# Interface mutations in a minibinder against a PadR family regulator

Target, a bacterial PadR family transcriptional regulator: MQKQSAHGCGCYRERQSRWVEPSLLFLLMEKPCHGYELMSALPELGFIRGPADPGAVYRTLRHLEKVGLVASAWDTSHPGAAKRLYTITAAGKRHLGLWAESLRRRWTNLGAFIKKLDQAVAQKT

Starting design, an 84-residue minibinder: MSEKEKAKISKKGIESFFKSLIEENGKITLKELKDFVNDFGEFSGYEPSEKLFKLFLKYAKEYSKKKGLEVTFEYEGKTETYKF

The site on the target comprised helical residues (G35, Y36, M39, P54, G55, V57, Y58, R59, R62 and K66), strand residues (W74, K83, R84 and Y86) and loop residues (H34, A81 and A82). All structures and binding changes described here were predicted by computation, not observed experimentally.

Each variant was made by mutating the running best and was then compared with it. The first running best was the starting design, which could not be placed reliably on the target.

## 1. E24D/D35V

Binder E24 in helix 1 was shortened to aspartate, and D35 in helix 2 became valine. Neither had assignable contacts beforehand. The pair was disfavored by the calculation. The variant also lacked a dependable binding mode, so no contact could explain the result.

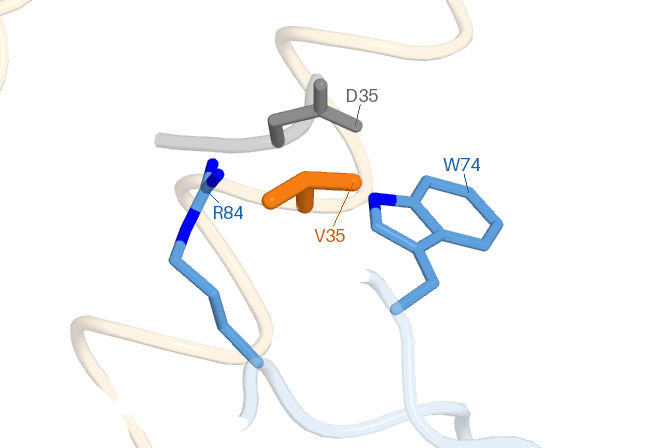
D35V near target W74 and R84, with the old side chain in gray, the new one in orange and target residues in blue. These views use one predicted model apiece and draw its polar contacts as dashes; a bond that most other predictions lack is treated as absent in the text.

## 2. E42D/S44T

Two conservative mutations were made in binder helix 2, at residues with no defined partners in the starting design. The variant was predicted to bind better and became the running best.

A defined complex emerged. Binder D42 lay against target G35 and K83 and hydrogen-bonded to the backbone of G35 and Y36, while its own backbone also bonded to that of Y36. Binder T44 touched target P54. A short carboxylate suits the exposed amides at the start of a helix, which may explain the gain, although neither mutation was tested alone.

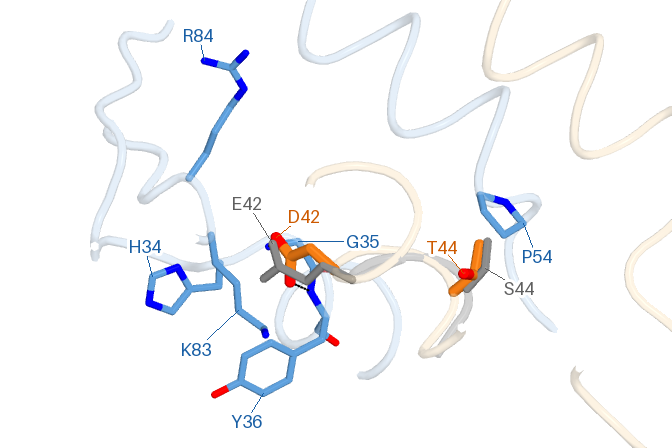
E42D/S44T with target H34, G35, Y36, P54, K83 and R84.

## 3. S20T/F43D

Binder S20 in helix 1 had touched target R59, and F43 in helix 2 had occupied a pocket formed by target G35, M39, V57, Y58, L61 and Y86. Changing them to threonine and aspartate was predicted to be strongly deleterious. The binder could no longer be positioned with confidence. Burying a charge in a largely nonpolar pocket was a likely cause, though S20T may have contributed.

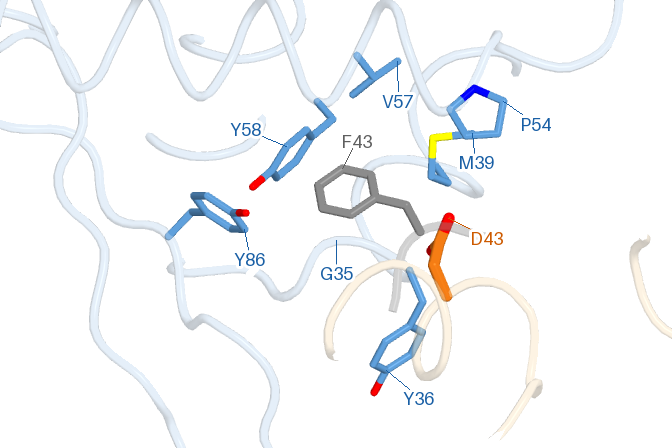
F43D laid onto the earlier design's pose, with target G35, Y36, M39, P54, V57, Y58 and Y86.

## 4. S20D

Binder S20, beside target R59, was changed to aspartate. The calculation strongly favored this mutation, and it was carried forward with E42D/S44T.

D20 kept the contact with target R59 and formed a salt bridge to it. This pairing apparently outweighed two costs: binder S16 lost its hydrogen bond to the same arginine, and binder K19 now brought a positive charge close to it.

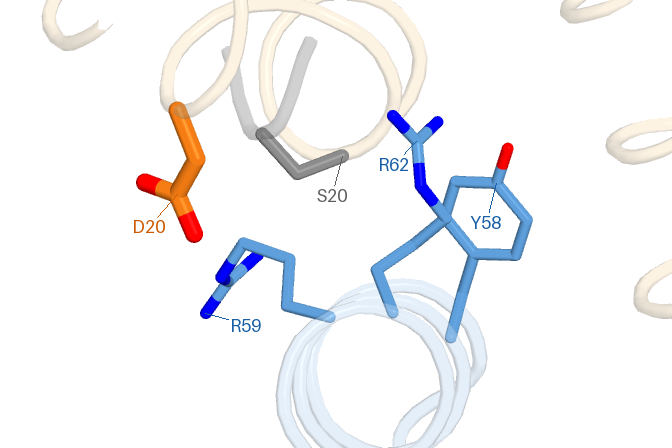
S20D beside target Y58, R59 and R62.

## 5. F36Y/D39S

In binder helix 2, F36 and D39 had both rested against target Y58. D39 had also hydrogen-bonded to it and formed a salt bridge with target R84. The double mutation was predicted to destabilize the complex greatly. Both new residues still touched Y58, but serine kept neither the hydrogen bond nor the salt bridge. That loss was a plausible cause, although the added hydroxyl at position 36 could not be excluded.

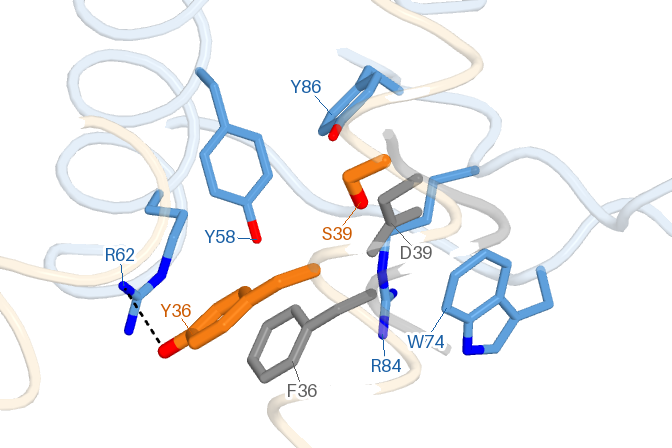
F36Y/D39S with target Y58, R62, W74, R84 and Y86.

## 6. F43S

Serine replaced binder F43, whose ring had sat among target M39, V57, Y58 and their neighbors. Predicted binding was far worse. No reliable placement remained, probably because a small polar side chain left the hydrophobic pocket unfilled.

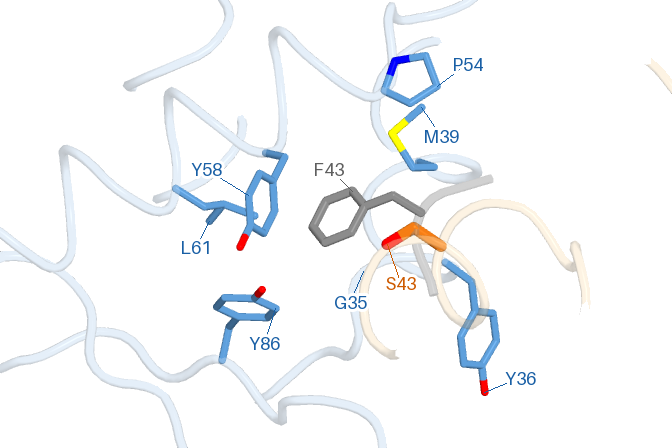
F43S overlaid on the earlier design's pose, with target G35, Y36, M39, P54, Y58, L61 and Y86.

## 7. F43L

The same pocket residue, binder F43, was changed to leucine. This variant was strongly disfavored by the calculation. L43 contacted target G35, M39 and Y58 but did not reach V57, L61 or Y86. Binder D39 also lost its hydrogen bond to target Y58, and binder K19 was no longer near target R59. In this sequence background, leucine seemed to preserve a binding mode while seating poorly in the pocket.

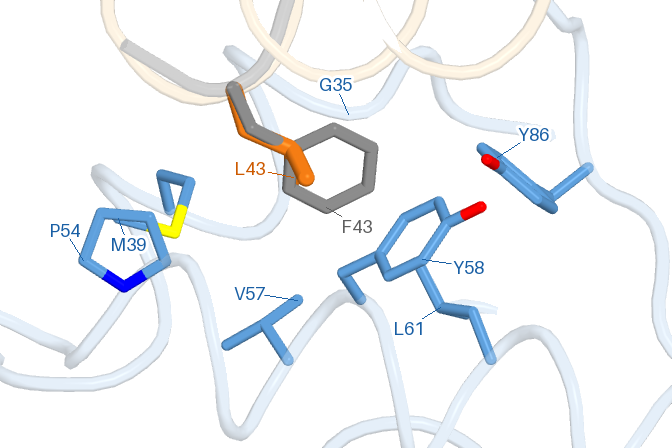
F43L among target G35, M39, P54, V57, Y58, L61 and Y86.

## 8. S16Q/E24Q

Two residues of binder helix 1 became glutamine: S16, which had touched target G55, and E24, which had formed a salt bridge with target K66. The variant was predicted to bind much worse. Q16 lay against target R59, Q24 had no persistent partner, and the bridge from binder D20 to R59 disappeared. Losing the ion pairs probably outweighed any relief from the separation of binder K19 and target R59.

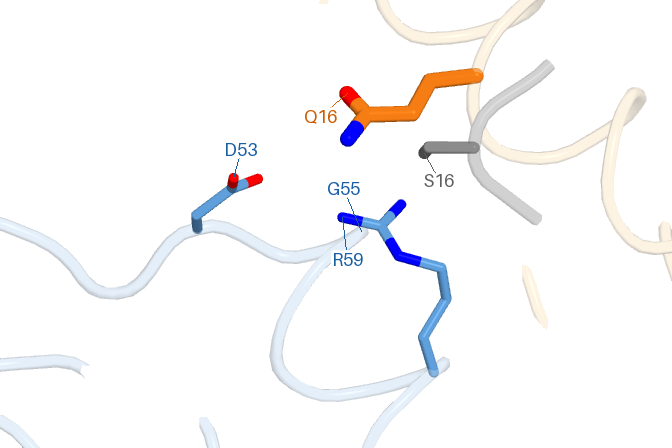
S16Q near target D53, G55 and R59.

## 9. D42N

Binder D42, which had bonded to the backbone of target G35 and Y36 and touched H34 and K83, was exchanged for its neutral amide. The mutation was predicted to be highly deleterious, and the binding mode became uncertain. Because asparagine is nearly the same size as aspartate, the result suggested that this site needed the charged carboxylate.

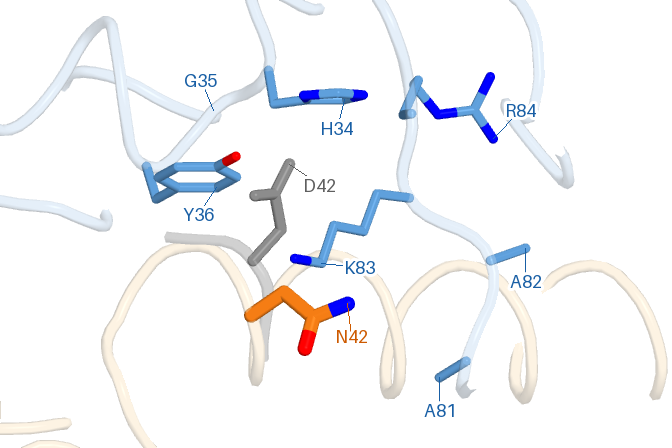
D42N with target H34, G35, Y36, A81, A82, K83 and R84.

## 10. D20E

Binder D20, the salt-bridge partner of target R59, was lengthened by one methylene group. A large destabilization of the complex was predicted. E20 still touched R59 but no longer formed the bridge, and binder K19 ceased to lie near that arginine. Negative charge alone was apparently insufficient without the geometry of the shorter side chain.

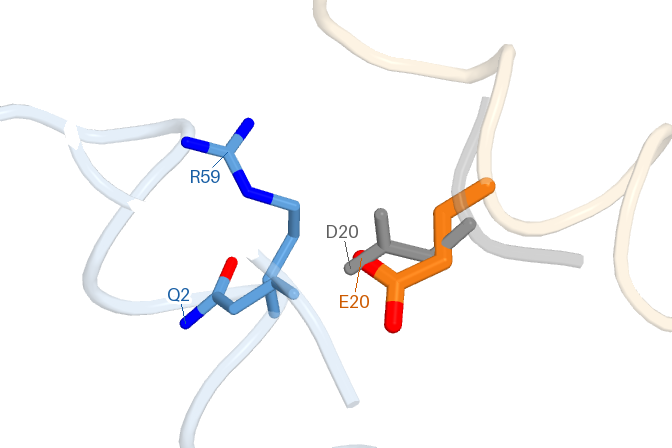
D20E beside target Q2 and R59.

## 11. D42T/E47Q

Threonine replaced binder D42 at the backbone of target G35 and Y36, and glutamine replaced E47, a binder loop residue with no lasting target contact. The calculation heavily disfavored the pair and gave no trustworthy arrangement of the complex. Loss of the D42 carboxylate was the likelier cause, given the D42N result, but the two mutations were not separated.

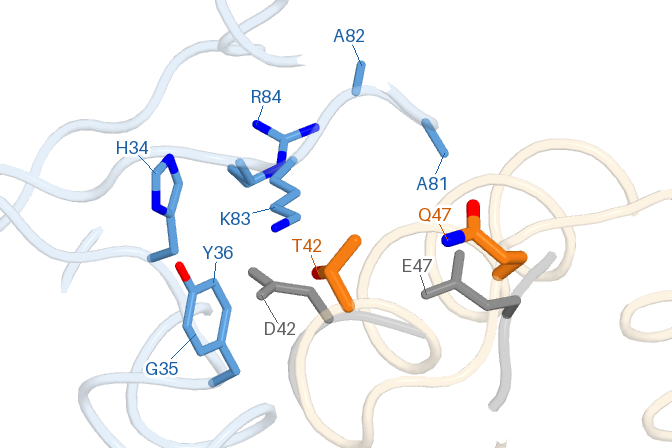
D42T/E47Q with target H34, G35, Y36, A81, A82, K83 and R84.

## 12. S16N/D42I

Binder S16, next to target G55, became asparagine, while D42, bonded to target G35 and Y36, became isoleucine. Much worse binding was predicted, and the binder's position was unresolved. An isoleucine side chain cannot accept hydrogen bonds from backbone amides, which offered a likely explanation. The contribution of S16N remained unknown.

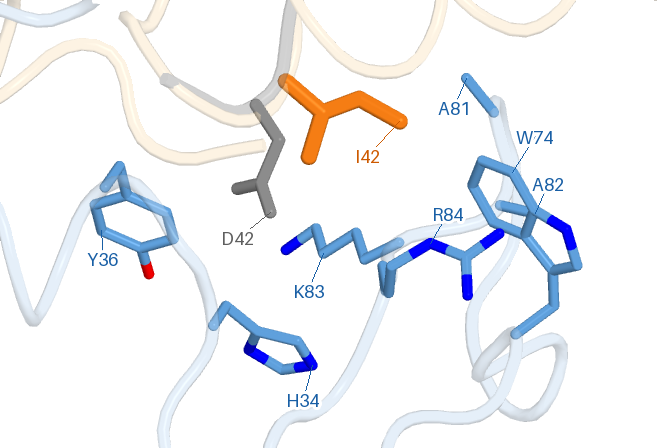
D42I near target H34, Y36, W74, A81, A82, K83 and R84.

## 13. D35E/F43N

In binder helix 2, D35 had leaned on target W74, and F43 had filled the pocket beside target M39 and Y58. Their mutation to glutamate and asparagine was predicted to destabilize the complex severely. No dependable binding mode was found. This was consistent with the other polar replacements at position 43, though an effect of D35E could not be ruled out.

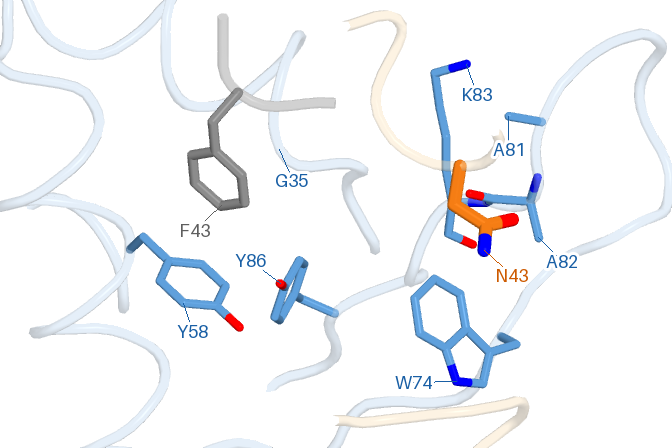
F43N superposed on the earlier design's pose, with target G35, Y58, W74, A81, A82, K83 and Y86.

## 14. G13T

Binder G13 in helix 1, which had made no consistent contact with the target, became threonine. The mutation was predicted to be roughly neutral and was not carried forward. T13 likewise found no stable partner, suggesting that this position lay outside the working interface.

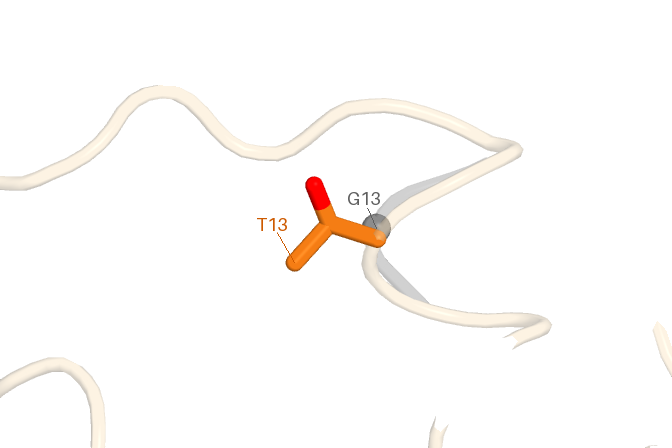
G13T, with no target residue near enough to be drawn.

## 15. E24L

Leucine replaced binder E24, which had paired with target K66. The calculation strongly disfavored the change. L24 made no sustained target contact, and binder K19 was no longer close to target R59. As a single mutation, E24L supported the inference from S16Q/E24Q that the salt bridge to K66 mattered.

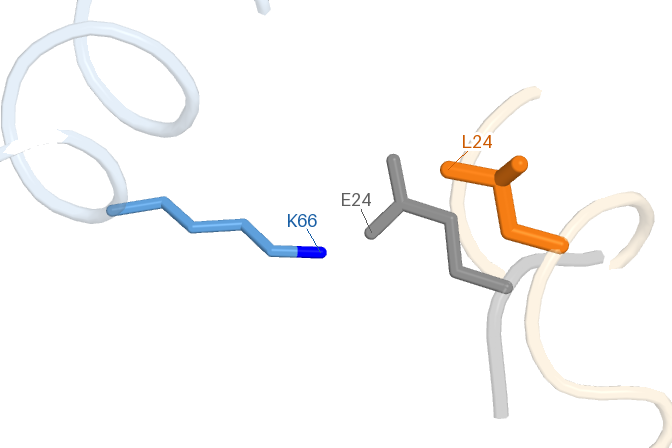
E24L beside target K66.

## 16. F36V/F43L

Two phenylalanines in binder helix 2 became smaller aliphatic residues. F36 had contacted target Y58, and F43 had contacted target G35, M39, V57, Y58, L61 and Y86. The combination was predicted to be beneficial and became the running best.

V36 only grazed target Y58. L43 touched target G35, M39 and Y58, as in variant 7, but now also reached P54 and V57, and binder D39 kept its hydrogen bond to Y58. Since F43L alone had been strongly disfavored, less bulk at position 36 may have let the helix settle so that leucine fitted better. F36V was not tested alone, so it remained unclear whether leucine was preferable to phenylalanine in that background.

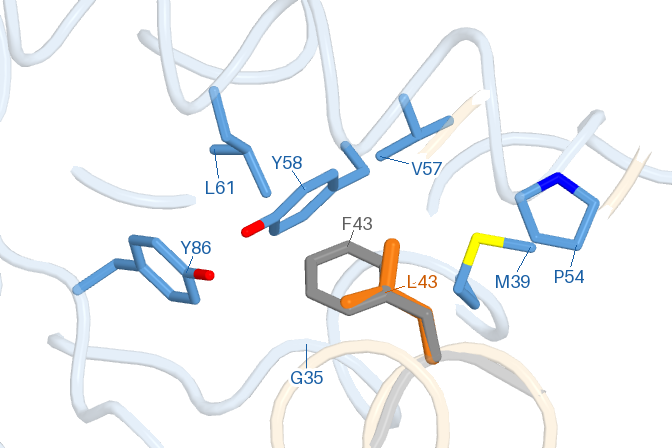
F43L with target G35, M39, P54, V57, Y58, L61 and Y86.

## 17. E24W/D42T

Binder E24, the partner of target K66, became tryptophan, and D42, bonded to the backbone of target G35 and Y36, became threonine. The variant was predicted to bind far worse and could not be docked with confidence. Each mutation removed a carboxylate that earlier single mutations had marked as important, so both probably contributed.

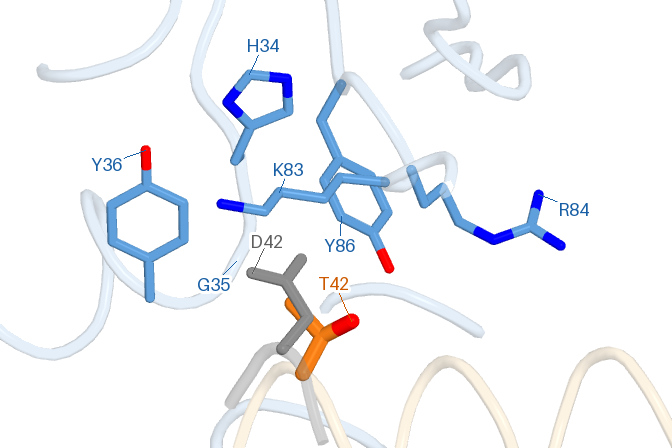
D42T near target H34, G35, Y36, K83, R84 and Y86.

## Final design

The best design overall was variant 16: MSEKEKAKISKKGIESFFKDLIEENGKITLKELKDVVNDFGDLTGYEPSEKLFKLFLKYAKEYSKKKGLEVTFEYEGKTETYKF

It carried S20D/F36V/E42D/F43L/S44T and was predicted to bind far better than the starting design, with a confidently modelled interface. Alongside the contacts described above, binder F17 lay against target P54, G55 and Y58, binder N38 joined D35 against target W74, and binder P48 touched target A81.

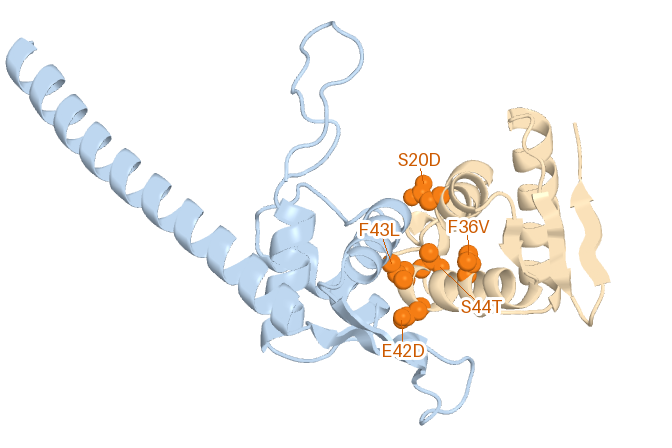
The whole final complex, with the target in pale blue, the binder in pale orange and side chains that differ from the start as orange spheres.

## What this target wants from a binder

The predictions favored precisely placed carboxylates around a hydrophobic center. On binder helix 2, aspartate was preferred at position 42, where it engaged the backbone of target G35 and Y36; every variant with asparagine, threonine or isoleucine there lost its defined binding mode. Binder D39 linked target Y58 and R84, although the evidence for its importance came from a double mutation. On helix 1, the calculation favored aspartate over serine or glutamate at position 20, facing target R59, and glutamate at position 24, facing target K66.

Binder position 43 called for a sizeable nonpolar side chain against target M39, V57 and Y58, chosen together with position 36. Leucine was strongly disfavored alongside F36, yet with V36 it gave the best predicted complex. The predictions argued against polar or charged residues in that pocket, against removing the acids that engaged the target's backbone and basic side chains, and against assuming that a conservative exchange such as D20E or D42N would be harmless.